Target, baseplate assembly protein W: MKTGTNRDTGAAIGGIPYLRQRLYDVINTPLGSLVGRRDFGSRFYELVDRNVDARFHMEAYIRLSDAINNPANGLEDFRLSEMVVEREGPAHFSITIIGSTAEGETVEMDGIIYG

Starting design, a 76-residue minibinder: SLARDLIIFYLKYAAKRMLKGESAEDLLKELERARQRFKDGADSEEDKERIDKIFEVFRIGIIKLKIYGPEIIKLN

Predicted starting complex, target first:
């Protein structure tokens, strides 16, 4: 079980809340953008300005799957099953992520915001 | 594999839209546009052929959802 620091409070955080925080950070960090950690992040930023259609959802799924499987992101404790992306504005998405933890628990994490 | 996972993802997505009232015909039109956009971005004829094969599975899946009803697919 992975643990860390809650970004908002500074308190210890673990389990599903910590997984949610890590997914948020990966989704919102453009791959290549962090000095010293250029392999951390995702290509979700490439979806900005695209029409929300079947291709958009496929491309979003591909990018999320790639990010979860990227060892640099530290998400090996999670396996993706399904996602829903809804556009909230030009560069703003609401993401629901469904999958399973290393402990075998099925989880649904709604309200993960890009933007 | 990513292809298998994408097929499952897309068919669940399509089924949910059909349950909300969207027609299979509109979904198939949208699918065709997506196929062309993916092919336009492909680097080789081999990749274009792979795209066509995957999208044929999507198309067959939507037709099955129309014939048997979208509720046949497990959404969770």
């Amino acid at each position: 079980m992975k643990t860390g620091t809650n970004r908002d409070t500074g308190a210890a955080i673990g389990g599903i809340p910590y997984l949610r925080q890590r997914l948020y950070d990966v989704i919102n960090t453009p791959l290549g953008s962090l000095v010293g950690r250029r392999d951390f992040g995702s290509r979700f930023y490439e979806l900005v300005d695209r029409n929300v259609d079947a291709r958009f959802h496929m491309e979003a799924y591909i990018r999320l799957s790639d990010a979860i499987n990227n060892p640099a992101n530290g998400l090996e404790d999670f396996r993706l099953s399904e996602m829903v992306v809804e556009r909230e504005g030009p560069a703003h998405f609401s993401i629901t992520i469904i999958g399973s933890t290393a402990e075998g628990e099925t989880v649904e994490m709604d309200g993960i915001i890009y933007g | 594999s990513l292809a298998r996972d994408l097929i499952i993802f897309y068919l669940k997505y399509a089924a949910k839209r059909m349950l909300k009232g969207e027609s299979a015909e509109d979904l198939l039109k949208e699918l065709e546009r997506a196929r062309q956009r993916f092919k336009d971005g492909a680097d080789s004829e081999e990749d274009k052929e792979r795209i066509d094969k995957i999208f044929e599975v999507f198309r067959i899946g939507i037709i099955k959802l129309k014939i048997y009803g979208p509720e046949i697919i497990k959404l969770n």

The site on the target comprised helical residues A54, R55, H57, M58, E59, Y61 and I62, strand residues S81, E82, M83 and I98, and loop residue D53. All structures and binding outcomes described here were computed, with no experimental measurement behind them. Each candidate was made from, and compared with, the best design so far, termed the baseline. Mutations always refer to the binder.

F9L, in helix 1, was predicted to leave the baseline the better binder. Neither design could be placed reliably on the target, so no contacts explained the difference. F9 was retained.

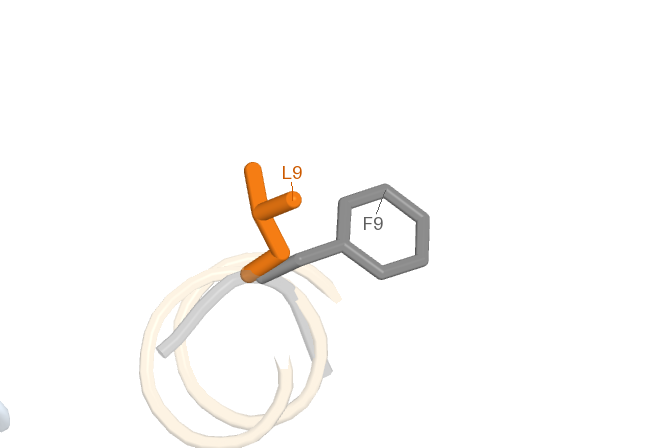
F9L, with the old binder laid onto the new pose, the old side chain in gray and the new in orange; target residues, blue in close-ups, are too distant to be drawn here. These views use one predicted model apiece and draw its polar contacts as dashes; the text counts only contacts that most of the models share.

For R37E, in helix 2, the prediction was tighter binding. The binder now adopted a well-defined pose, with E37 against target R55, although also near the like-charged target D53. Reversing the charge may have relieved repulsion from R55. The mutation was carried forward.

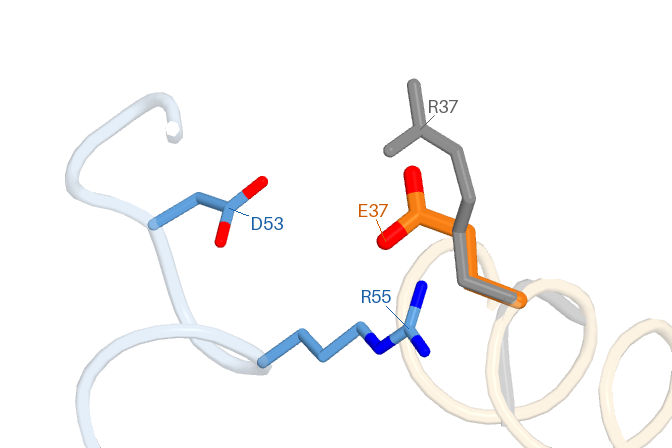
R37E with target D53 and R55.

With K74F, in helix 4, the binder was predicted to hold the target more firmly. Neither side chain made a persistent contact with the target, so the contacts did not explain the gain. F74 joined the baseline.

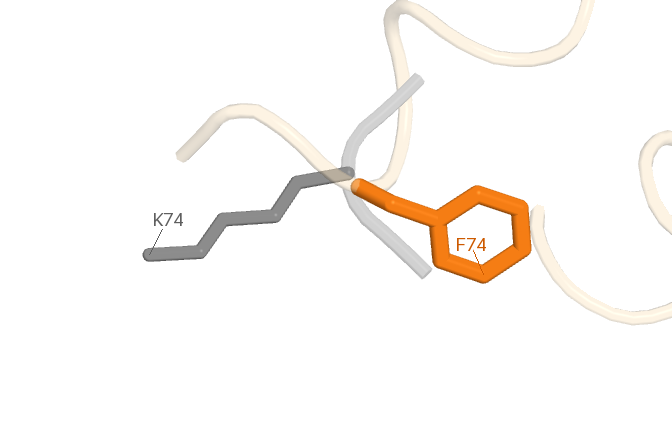
K74F, with no target residue near enough to be drawn.

As a result of Y10L, in helix 1, much predicted affinity was lost. Y10 had rested against target A54 and M58, whereas the leucine variant could not be placed reliably. The aromatic ring probably covered this nonpolar patch in a way that leucine could not. Y10 was retained.

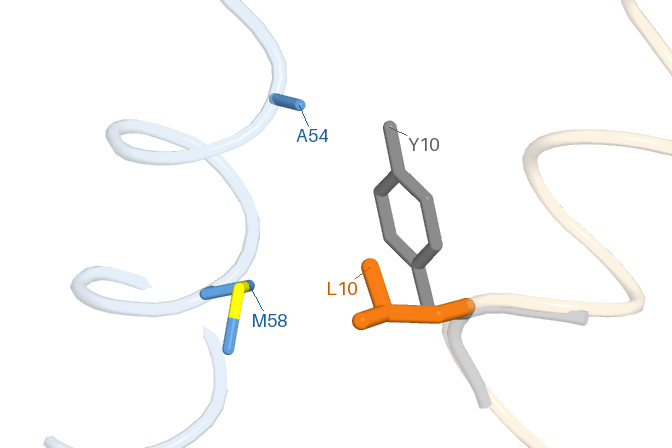
Y10L with target A54 and M58.

The G41D variant was computed to form a tighter complex than the baseline. Glycine at this helix 2 position had made no lasting target contact, while aspartate formed a salt bridge with target R55. The gain could have come from that pairing or simply from replacing glycine, which tends to destabilize helices. D41 was carried forward.

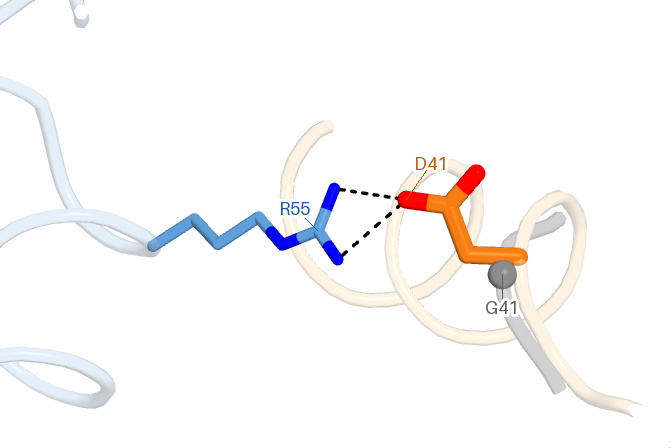
G41D with target R55.

K16R, in helix 1, amounted to an upgrade in predicted binding. Both residues formed a salt bridge with target E82, but with arginine, binder F9 also met E82, binder K12 hydrogen-bonded to target S81, and binder Y13 reached target V84. The longer side chain and its broad guanidinium group may have seated helix 1 better along the target strand. R16 was adopted.

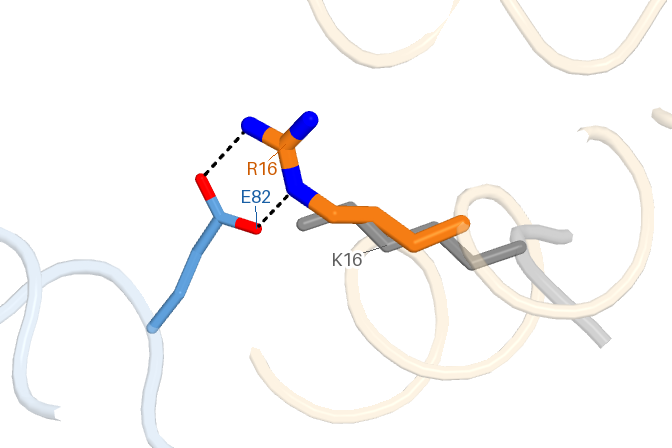
K16R with target E82.

E37V was predicted to leave the baseline the better binder by a wide margin. Valine still lay against target R55 and removed the like-charge approach to target D53. This suggested that a negative charge near R55 was worth more than any repulsion from D53, although valine's poor fit to helices may also have contributed. E37 was retained.

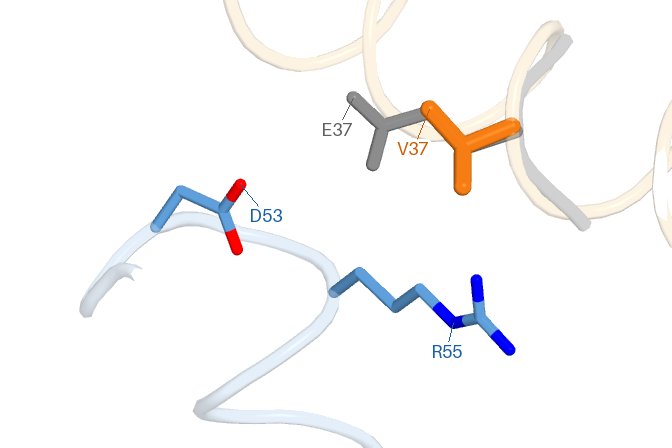
E37V with target D53 and R55.

For Y13D, in helix 1, the prediction was much looser binding. Tyrosine had hydrogen-bonded to target H57 and lain against both H57 and V84, whereas aspartate made no persistent contact. Binder F9 and Y10 also lost target E82 and A54, respectively, and binder K12 switched from target S81 to E82. A short, charged side chain apparently could not span the gap that the ring had filled. Y13 was retained.

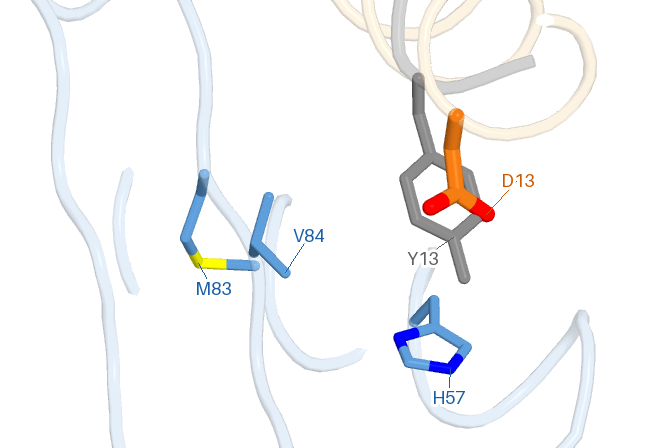
Y13D with target H57, M83 and V84.

With R33K+F58M+K64L, the binder was predicted to hold the target more firmly. In helix 2, K33 formed a salt bridge with target D53, where arginine had found no steady partner. In helix 3, binder M58 touched target M58, as phenylalanine had, and position 64 stayed out of contact. Binder Y13 took over target A54 from binder Y10 and left target V84. The salt bridge was a plausible contributor, but none of the mutations was tested alone. All three were carried forward.

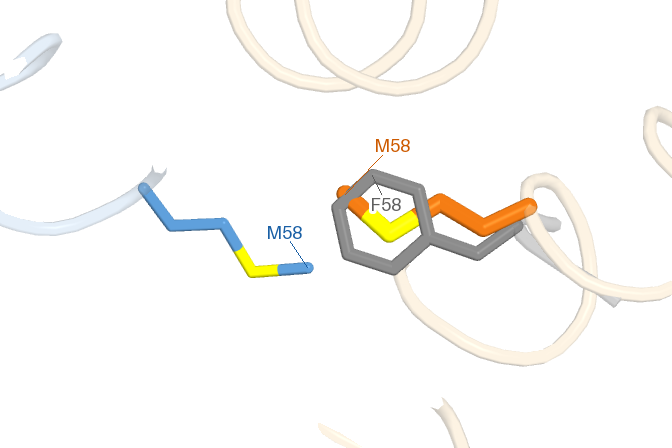
Binder mutation F58M with target M58.

As a result of L6F, in helix 1, predicted affinity was essentially neither gained nor lost. Both side chains covered target M58, Y61 and I62. Nearby contacts were reshuffled: binder A34 moved from target R55 to target M58, binder F38 reached target I62, and binder M58 lost its contact. The patch seemed to accept either large hydrophobic residue. L6 was retained.

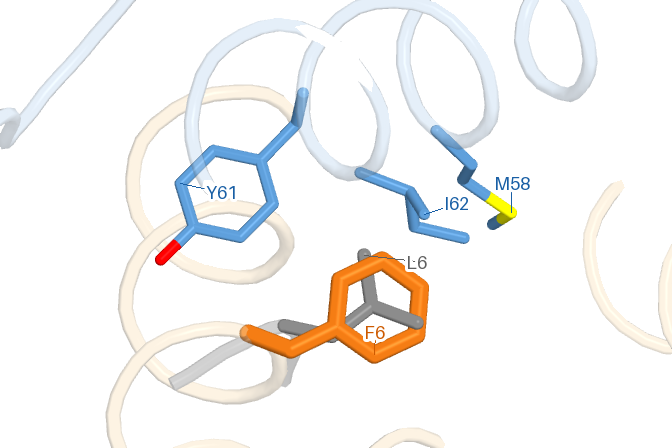
L6F with target M58, Y61 and I62.

The L6G+F9Y+E37D variant was computed to form a far looser complex than the baseline. Glycine only grazed target Y61, giving up leucine's contacts with target M58 and I62. Y9 kept most of phenylalanine's packing and added hydrogen bonds to the backbone of target H57 and M83. The shorter D37 lost target R55 but remained near target D53. Lost packing at positions 6 and 37 may have outweighed the new hydrogen bonds, though the three effects could not be separated. None was adopted.

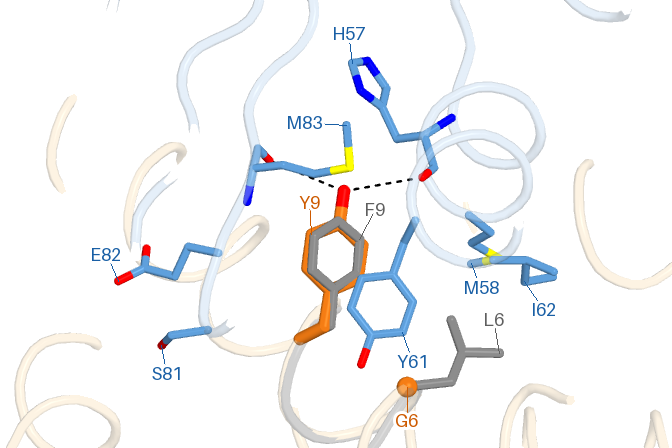
F9Y and L6G with target H57, M58, Y61, I62, S81, E82 and M83.

For R16N+F38K+F55M, the prediction was much weaker binding. N16 lost the salt bridge to target E82, which paired with binder K12 instead, and the hydrogen bonds from binder K12 and Y13 to target S81 and H57 disappeared. In helix 2, K38 stayed against target R55 and formed a salt bridge with target E59, but lost target M58. In helix 3, M55 preserved phenylalanine's contact with target M58. Disruption along helix 1 was one possible cause, but no single mutation could be blamed. The baseline was unchanged.

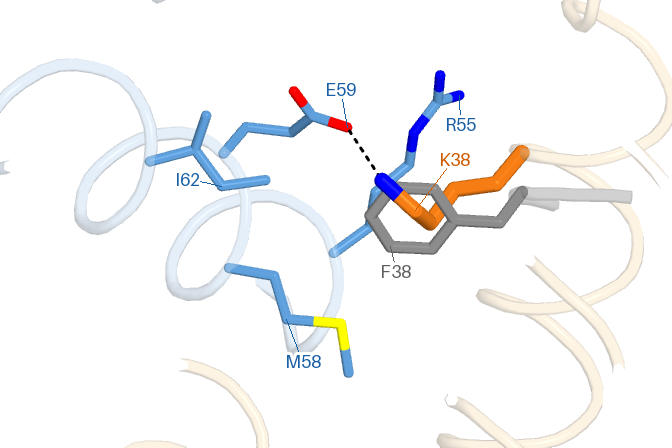
F38K with target R55, M58, E59 and I62.

With R16M, the binder was predicted to hold the target less firmly. Methionine, long but uncharged, lost the salt bridge to target E82 and made no lasting contact. Binder K12 again left target S81 for E82, while binder F9 and Y13 lost target E82 and A54, respectively. K12 thus appeared to be an incomplete substitute for a positive charge at position 16. R16 was retained.

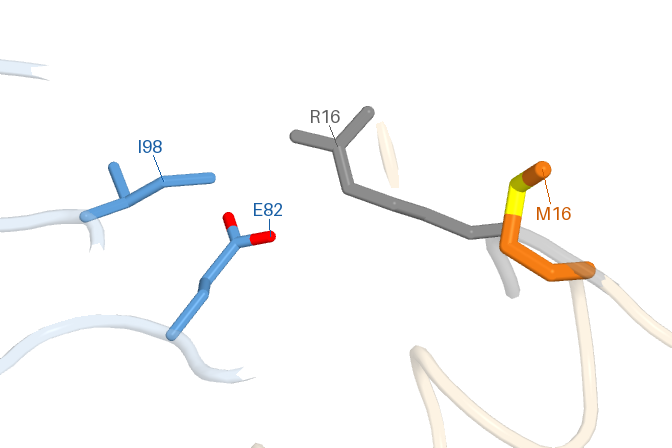
R16M with target E82 and I98.

As a result of F9W, predicted affinity was lost. Phenylalanine had sat among target H57, Y61, E82 and M83. Tryptophan kept the first three, hydrogen-bonded to the M83 backbone and extended to target M58, while binder L6 lost target M58 and binder Y13 lost target A54. The larger ring may have crowded its neighbors. F9 was retained.

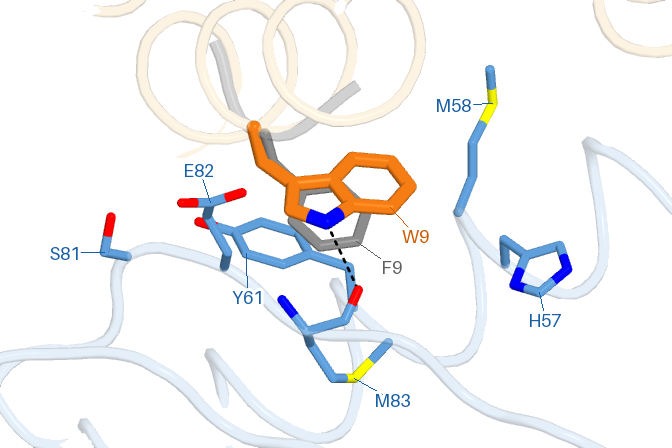
F9W with target H57, M58, Y61, S81, E82 and M83.

The F38Q variant was computed to bind about as tightly as the baseline. Phenylalanine had lain across target R55, M58 and E59. Glutamine lost target M58 but hydrogen-bonded to the other two, so polar contacts may have offset the lost packing, or the position may have contributed little. F38 was retained.

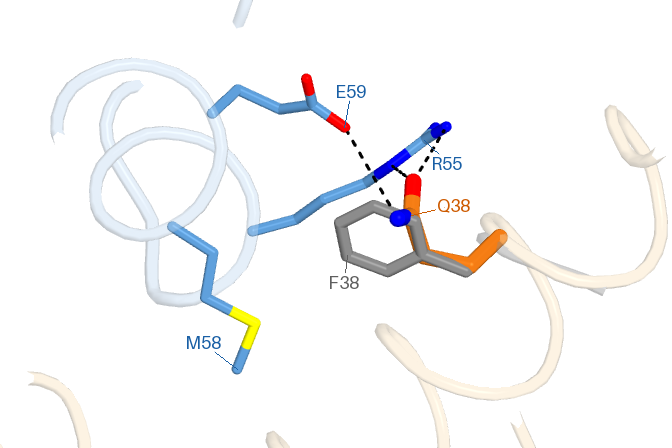
F38Q with target R55, M58 and E59.

D41L amounted to a roughly neutral mutation for predicted binding. Leucine gave up the salt bridge and only brushed target R55, but binder E37 paired with R55 instead, and binder E30 hydrogen-bonded to the backbone of target A54. The charge at position 41 therefore seemed replaceable, and the earlier gain from G41D may have owed something to removing glycine. D41 was retained.

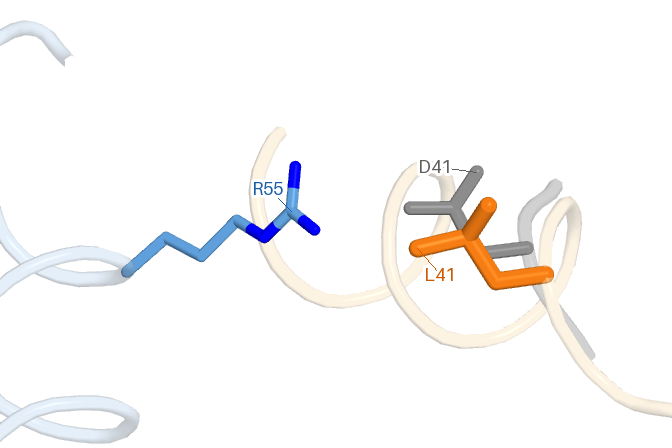
D41L with target R55.

F38N was predicted to approximately match the baseline as a binder. Asparagine made only glancing contact with target R55 and E59, and nothing replaced the ring's packing. Together with F38Q, this suggested that position 38 contributed little despite lying in the interface. The baseline was unchanged.

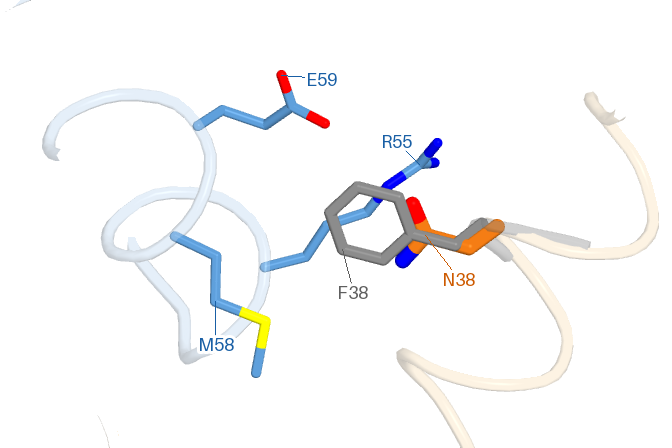
F38N with target R55, M58 and E59.

For A34M, in helix 2, the prediction was binding much like that of the baseline. Alanine had touched only target R55, while methionine also reached target A54 and M58. However, binder Y13 lost its hydrogen bond to target H57, and binder E37 lost its proximity to target R55 and D53. The gains and losses may have cancelled. A34 was retained.

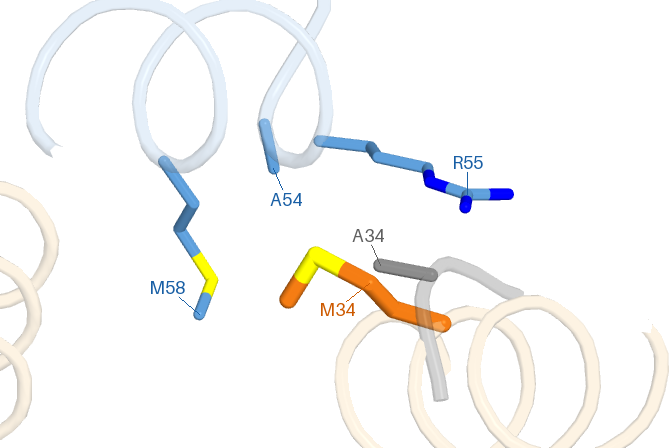
A34M with target A54, R55 and M58.

With F9L+E37K+F74I, the binder was predicted to hold the target less firmly. L9 kept target H57 and Y61 but no longer reached target E82 or M83. K37 placed a positive charge against target R55, and I74 lost the marginal contact that F74 made with target E82 in this baseline. Binder L2 and D5 gained contacts around target Y61, while the polar links from binder K12, Y13 and R16 disappeared, suggesting that helix 1 had shifted. The result agreed with the earlier candidates at these positions, but did not isolate any one mutation. None was adopted.

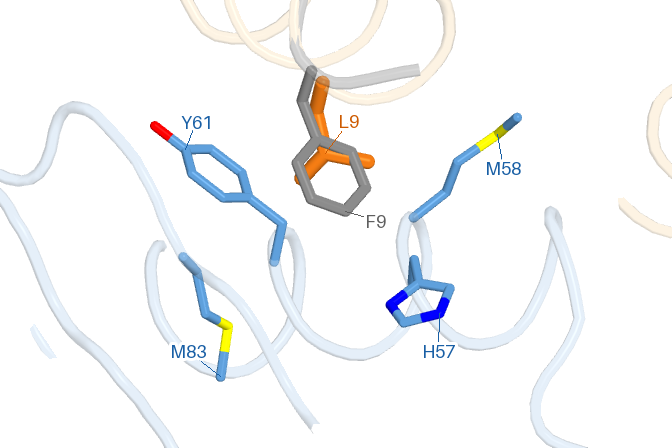
F9L, with the old binder laid onto the new pose, beside target H57, M58, Y61 and M83.

The best design overall carried K16R+R33K+R37E+G41D+F58M+K64L+K74F. It was predicted to bind far better than the starting design, and its interface was modelled with confidence.

Final design: SLARDLIIFYLKYAARRMLKGESAEDLLKELEKARQEFKDDADSEEDKERIDKIFEVMRIGIILLKIYGPEIIFLN

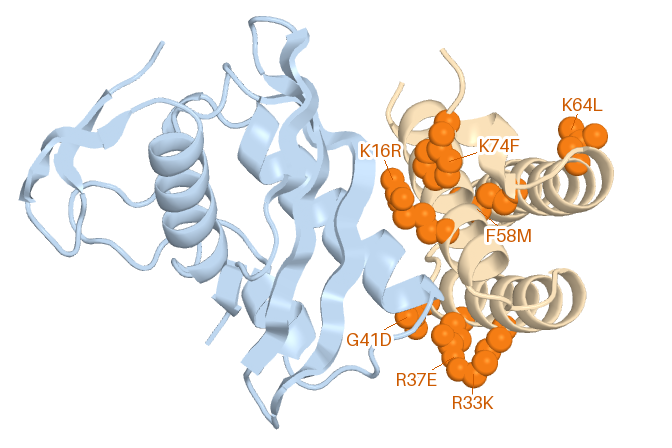
The whole final complex, with the target in pale blue, the binder in pale orange and the side chains that differ from the start as orange spheres.

The predictions favored a binder whose helix 1 laid a hydrophobic, largely aromatic face over target A54, H57, M58, Y61 and I62. On that face, position 6 accepted leucine or phenylalanine, position 9 preferred phenylalanine to leucine or tryptophan, and positions 10 and 13 strongly preferred tyrosine to the replacements tried. Around this core they favored complementary charges: arginine at binder position 16 for target E82, and glutamate at binder position 37 beside target R55. Binder K33 paired with target D53, though its benefit was seen only in combination, and binder F74 helped for reasons the contacts did not reveal. Binder positions 34 and 38 were tolerant, and position 41 accepted aspartate or leucine. The predictions argued against removing the aromatic rings of helix 1, placing a neutral residue at 16, placing valine or a positive charge at 37, or leaving glycine at 41.